# Side-chain swaps in a nanobody against Pam3 gp18

The target was the cyanophage baseplate Pam3 plug gp18 domain-containing protein.

Target sequence: MQEISLSPSLSQKVYVSLGGQNCAIKLHQRSTGFYIDLYVDDAAIMQGVLCLNCIYLVRYKYLGFKGDLIFVDTKGDADPVYDEIGTRFKLYYASSDEVGR

Starting nanobody, numbered sequentially like the target: QVQLVETGGGLVQAGGSLRLSCAASGNIEYPILIGWFRQAPGKQRELVAAIIGKTYIEYADSVKGRFTISRDNTKGSVYLQMNSLKPEDTAVYYCAAFVEEGPRRGKRYWGRGTQVTVSS

A model of the two together, with the target as the first chain:
Amino acid sequence: MQEISLSPSLSQKVYVSLGGQNCAIKLHQRSTGFYIDLYVDDAAIMQGVLCLNCIYLVRYKYLGFKGDLIFVDTKGDADPVYDEIGTRFKLYYASSDEVGR
Amino acid sequence: QVQLVETGGGLVQAGGSLRLSCAASGNIEYPILIGWFRQAPGKQRELVAAIIGKTYIEYADSVKGRFTISRDNTKGSVYLQMNSLKPEDTAVYYCAAFVEEGPRRGKRYWGRGTQVTVSS
């Protein structure tokens, strides 16, 4: 897996190369949870997906993303919250070989 | 129910070594994370070492080069070899396994912990 560097913020957008894909990741905190949008070459793969600890975010090969994304809580078993993103709640990219899809 | 049981904790002199073992009482299929956390008195719980996914290993910066995580593929047991121990390593060490049970569903397994005390 590859760690994606993030900062504690209510919202942020990061550009990163993942498995040869030119990605944009948008993250934002809502009252109902912490959410992710994913783009490859400026095309939306998914938008408004709820981030949960240790739950793959893309999940479905038909979305056209090679690999997957996952948040991991490095201090316990809580779901991601904006004020500890990147420090406690770390985002990882898993290649297609890692997830087997 | 699955229980994680840690063994191998104890008292050791600084510079010494310990090996922690974690055994599961049931079957844990394809964990997202399996490994070790610790909590020292008055501090927040922190990741020490974990296997994330199939082969990715993460260590806390404070233990890199001194601690080694390994897994027995046949038994599903996970181990933490702790070398060059320092008083700062004194903590309760917890085994943990995080499992995805389906879309938007996860299960968390925690051991009861084992005390590691490093004296100077």

All structures and outcomes here were predicted by computation, and no binding was measured.

## The CDRs and the target's Tyr56 and Glu98

The first variant combined I32L, K54R and F98Y and, modelled with the target, was seemingly a weaker binder than the starting design, which remained the reference. In CDR1, Leu32 touched target Ile55 instead of Cys54. Arg54 in CDR2 stayed against target Glu98, and Tyr98 in CDR3 against target Cys54. Binder Glu100 lost its hold on target Ile55 and Tyr56, but no single swap could be blamed.

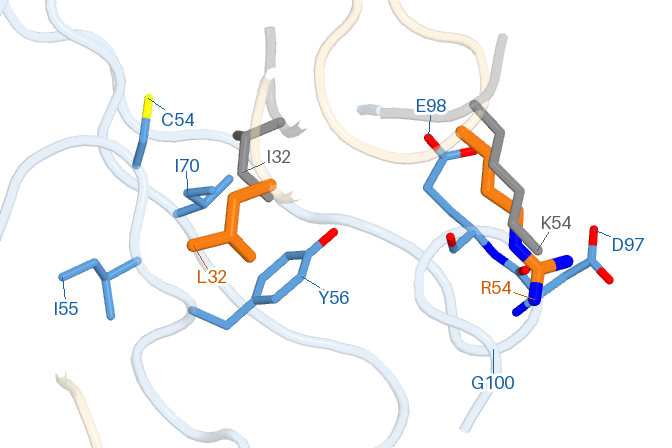
I32L and K54R near target Cys54, Ile55, Tyr56, Ile70 and Glu98, with old side chains gray, new ones orange and target residues blue. Only one of the repeated predictions is pictured each time, with dashes for its possible hydrogen bonds; some don't hold up in repeat predictions, and the text doesn't count them.

Computed against the reference, T55N in CDR2 was positive for binding and was carried forward. Thr55 had only grazed target Glu98, and Asn55 made no lasting contact. Binder Lys54 even lost a backbone hydrogen bond to Glu98, so the contacts did not explain the gain.

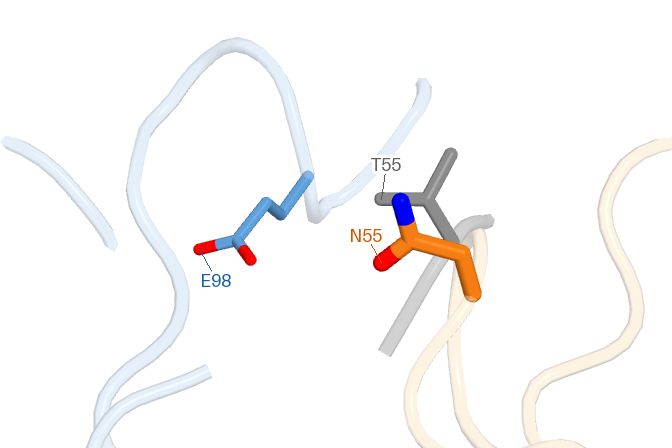
T55N beside target Glu98.

## CDR3 and the target's Cys54–Arg59 loop

The binder was next altered by E100W, which greatly loosened its predicted grip. Glu100 had formed a salt bridge with target Arg59, whereas the tryptophan variant could not be placed with confidence. A bulky, uncharged ring may have been a poor fit there.

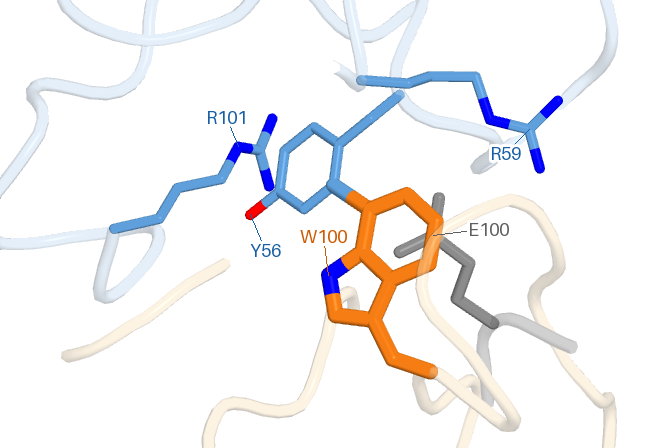
E100W with target Tyr56, Arg59 and Arg101.

When F98M was made, predicted binding went down sharply. Phe98 had rested against target Cys54 and Asp77; Met98 kept only Cys54, which binder Leu33 no longer touched. The flexible chain perhaps filled this space less well than the ring.

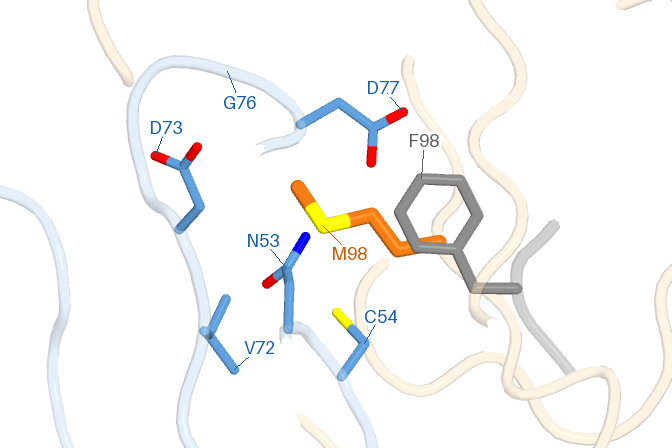
F98M among target Asn53, Cys54, Gly76 and Asp77.

The E100N variant showed much reduced binding in the model. Asn100 lay against target Tyr56 but gave up the salt bridge to Arg59, and was possibly too short to form a hydrogen bond in its place.

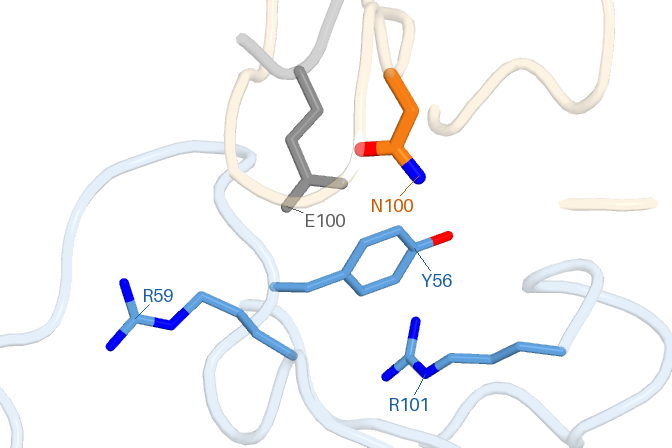
E100N near target Tyr56 and Arg59.

The modelled E100M variant also appeared a far weaker binder. Methionine likewise traded target Arg59 for contact with Tyr56. It had ample reach, which suggested that length without a polar tip was insufficient.

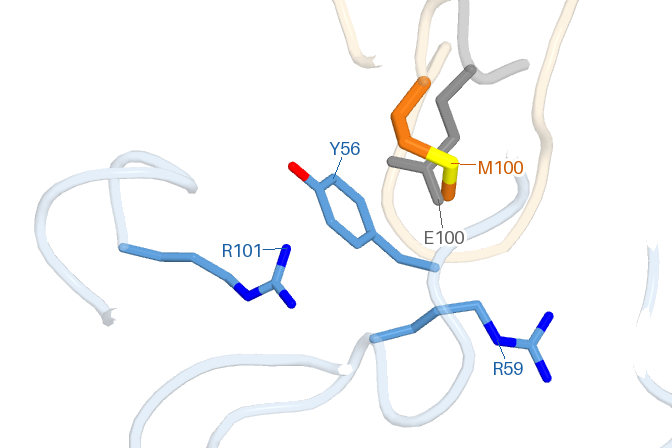
E100M alongside target Tyr56 and Arg59.

For E100P, the computed outcome was strongly negative. Pro100 touched target Tyr56, again without the salt bridge. Its ring could donate no hydrogen bond and may also have constrained CDR3.

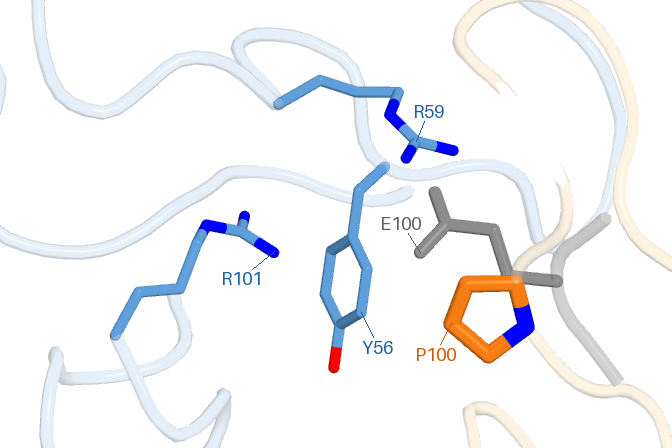
E100P with target Tyr56 and Arg59.

The swap E100Q tightened the predicted grip, and this variant became the reference. Gln100 also gave up target Arg59, but it packed against both Ile55 and Tyr56 and hydrogen-bonded to the Tyr56 backbone. The charge was therefore dispensable. What glutamine shared with glutamate, a polar tip at the same reach, seemed to matter more.

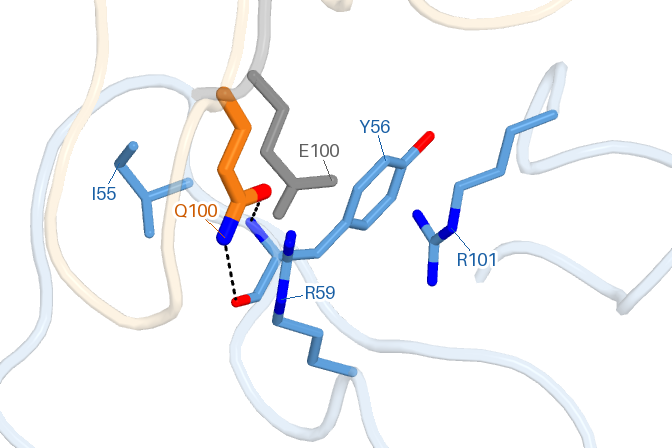
E100Q beside target Ile55, Tyr56 and Arg59.

## CDR3 and the target's Asn53 and Asp77

With R108S in place, predicted binding fell steeply. Arg108 had linked two target loops through a hydrogen bond to the Asn53 backbone and a salt bridge with Asp77. Ser108 hydrogen-bonded to both residues, but the binder shifted and its framework residues Phe37 and Leu47 lost packing. Arginine's length and charge probably helped to fix the orientation.

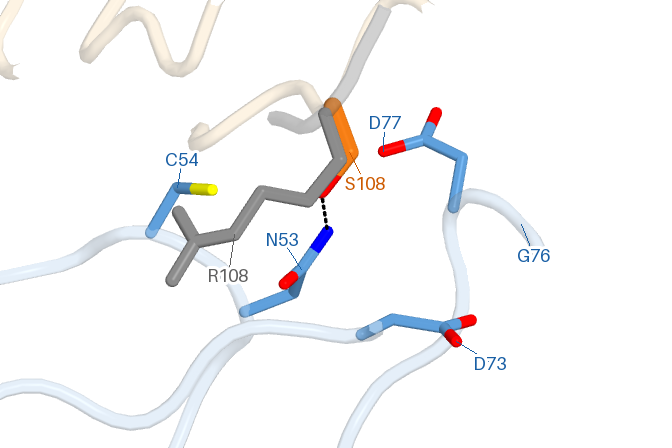
R108S near target Asn53 and Asp77, with the old binder laid onto the new pose.

A variant bearing F98L, E101L and P103G showed greatly reduced predicted binding. Leu98 retained target Cys54 but not Asp77, Leu101 lacked the faint contact of Glu101 with target Arg59, and Gly103 exchanged proline's packing on target Tyr60 for a backbone hydrogen bond to Arg59. The binder also moved, and the swaps' effects could not be separated.

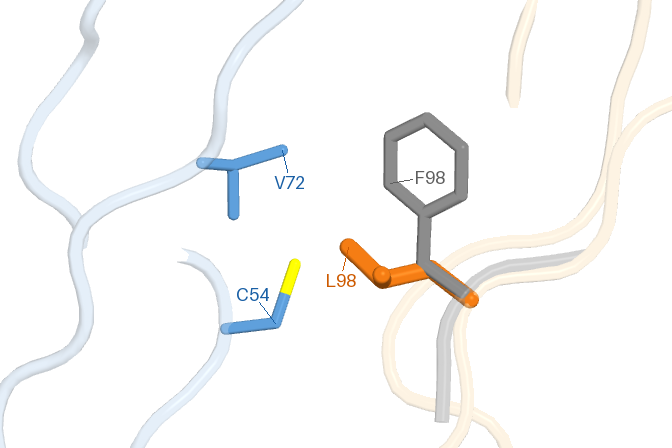
F98L near target Cys54 and Val72, with the old binder superimposed on the new pose.

The R104D variant was seemingly a weaker binder in the modelled complex. Arg104 had merely brushed several target residues, including Leu52 and Ile55, and Asp104 held none steadily. Binder Leu47 lost its contacts with target Lys75 while Phe37 and Gln44 gained some, leaving the cause unclear.

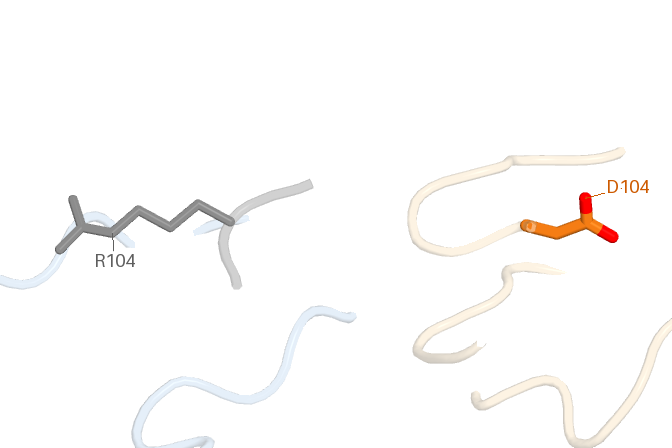
R104D, with the old binder laid onto the new pose and no target residue close enough to draw.

F98M was then computed against the reference containing Gln100, and the outcome was strongly negative for binding. This time methionine preserved both of phenylalanine's partners, target Cys54 and Asp77, so the earlier loss of Asp77 could not be the whole explanation. A hydrogen bond between binder Tyr56 and target Tyr92 disappeared, but the contacts offered no clear reason.

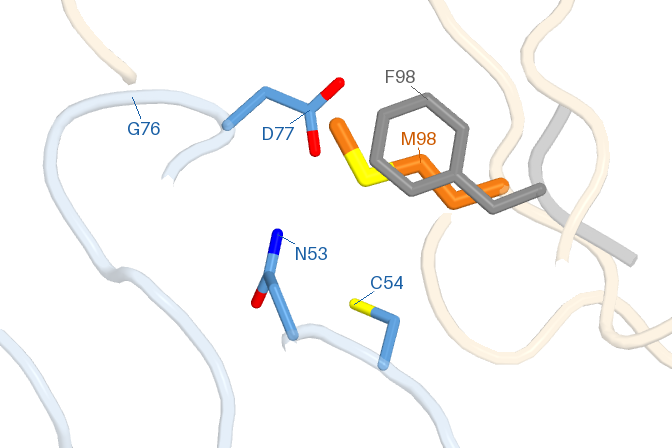
F98M with target Asn53, Cys54, Gly76 and Asp77.

## The target's Met1, Ile70 and Tyr92 surface and its borders

The binder was altered by I52L, G53V and F98M together, and its predicted grip tightened; all three passed into the reference. In CDR2, Leu52 added target Tyr92 to isoleucine's contacts with Met1 and Val72. Gly53 had scarcely reached the target, whereas Val53 nestled against Met1, Ala94, Glu98 and Val99. Met98 kept target Cys54 and Asp77. Since F98M alone had fared badly, the added hydrophobic packing of CDR2 was a plausible source of the gain, although neither CDR2 swap was isolated.

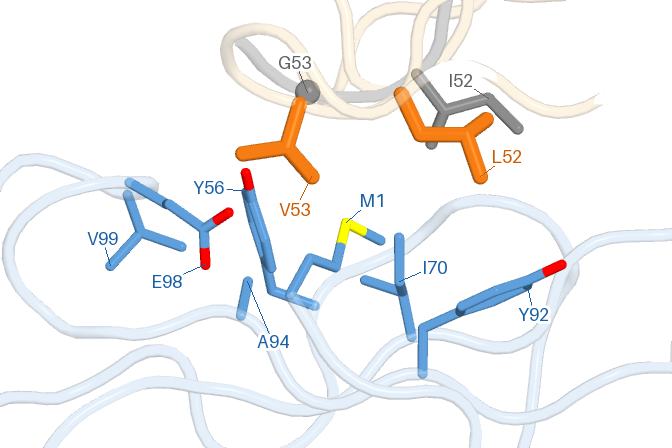
G53V and I52L among target Met1, Tyr92, Ala94, Glu98 and Val99.

On making V53Q, predicted binding dropped sharply. Gln53 hydrogen-bonded to target Tyr56 and the Glu98 backbone but abandoned valine's packing on Met1, Ala94 and Val99. Polar bonds apparently could not compensate for leaving this largely nonpolar site.

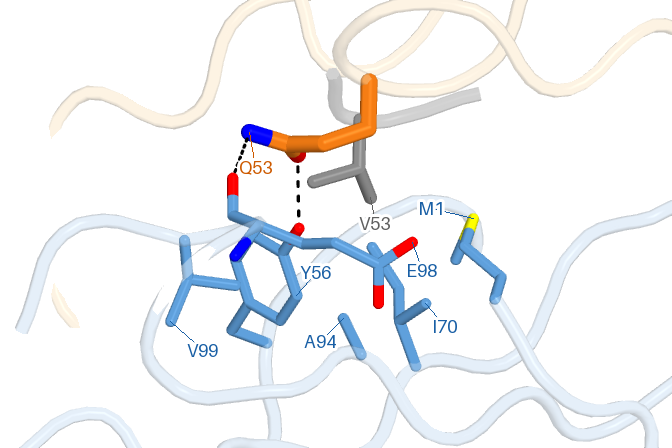
V53Q near target Met1, Tyr56, Ala94, Glu98 and Val99.

The I32D variant showed much poorer computed binding. Ile32 had covered target Cys54, Ile55, Tyr56 and Ile70, of which Asp32 retained only Tyr56. Putting a short, charged group against this hydrophobic patch probably cost both packing and hydration.

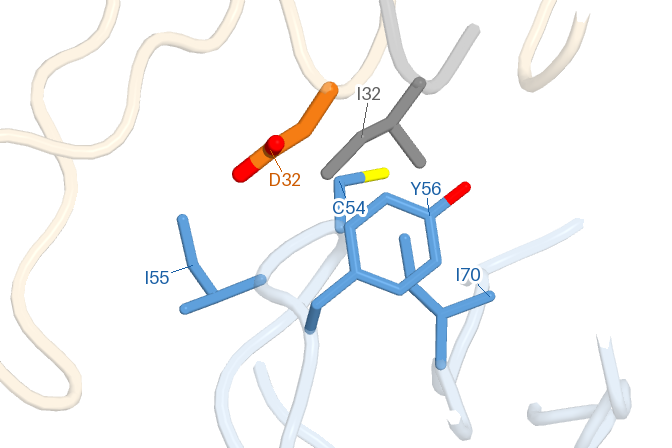
I32D facing target Cys54, Ile55, Tyr56 and Ile70.

Modelled with the target, the variant combining V53W, P103L and R104L looked a far weaker binder. Trp53 reached target Ile70 and Tyr92 but lost Val99. Where Pro103 and Arg104 had made only glancing contacts, Leu103 met target Arg101 and Leu104 met target Tyr60. Binder Ile32 and Leu33 both left target Cys54, so the added bulk may have disturbed the fit, though no swap could be singled out.

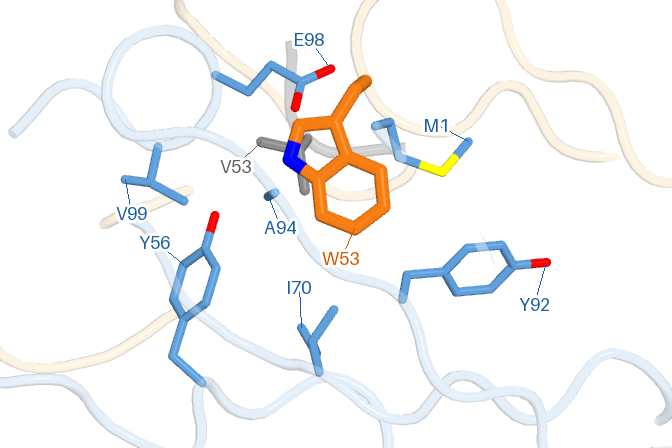
V53W among target Met1, Ile70, Tyr92, Ala94 and Glu98.

## Charged residues around the interface

Computed together, K54D, E58R and R108L were strongly negative for binding, and no reliable pose emerged. In the reference, Lys54 lay against target Glu98, while Glu58 and Arg108 formed salt bridges with target Lys90 and Asp77, respectively. The swaps would have set like charges together at the first two sites and removed the charge at the third; any of these could have contributed.

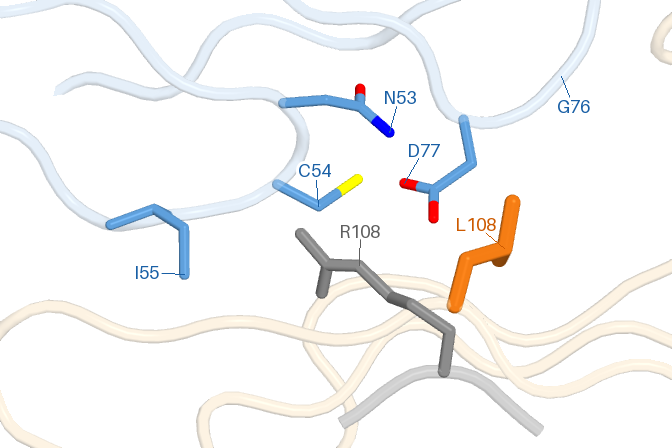
R108L near target Asn53, Cys54 and Asp77, with the variant laid onto the earlier design's pose.

The swap K54A loosened the predicted grip. Ala54 still touched target Glu98, while the framework contacts around target Thr74 and Lys75 rearranged. Lysine's long, positive side chain may have suited this acidic neighbour, although no salt bridge had been seen.

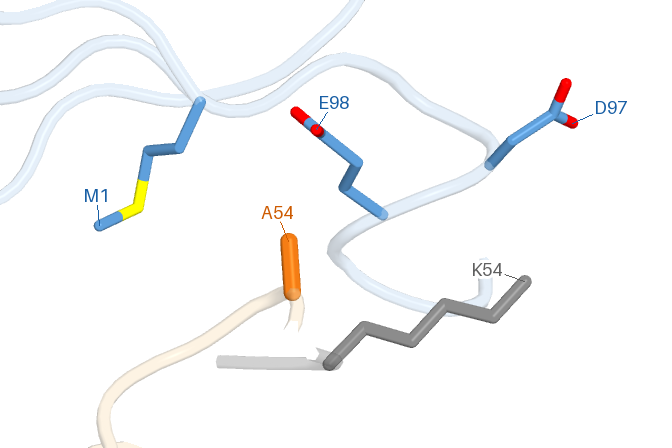
K54A beside target Met1, Asp97 and Glu98.

## What the target favored

The best design carried I52L, G53V, T55N, F98M and E100Q. It was predicted to bind far better than the start, with a confidently modelled interface.

Final sequence: QVQLVETGGGLVQAGGSLRLSCAASGNIEYPILIGWFRQAPGKQRELVAAILVKNYIEYADSVKGRFTISRDNTKGSVYLQMNSLKPEDTAVYYCAAMVQEGPRRGKRYWGRGTQVTVSS

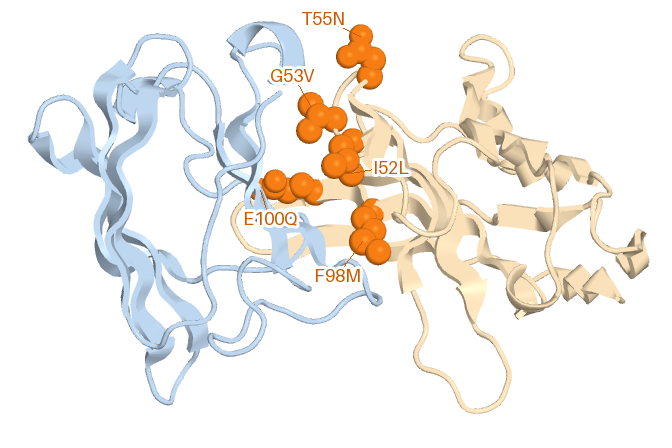
The final complex, with the target pale blue, the binder pale orange and side chains that differ from the start as orange spheres.

The predictions favored compact hydrophobic side chains on the target's nonpolar surfaces: binder Ile32 over Cys54, Ile55, Tyr56 and Ile70, and binder Leu52 and Val53 around Met1, Tyr92 and Ala94. Binder position 100 did best with glutamine, whose polar tip reached the target's Tyr56 backbone. At the borders, the predictions favored keeping binder Arg108 against Asp77 and Lys54 near Glu98; Glu58 paired with target Lys90 but was never changed alone. Framework residues Phe37, Gln44, Arg45, Leu47 and Trp110, none of them varied, held the target's Thr74–Gly76 stretch.

The predictions argued against aspartate at binder position 32 or 104, glutamine at 53, short or nonpolar replacements at 100, and trimming Lys54 or Arg108. At binder position 98 they preferred phenylalanine when nothing else changed, and methionine belonged to an improved design only alongside Leu52 and Val53.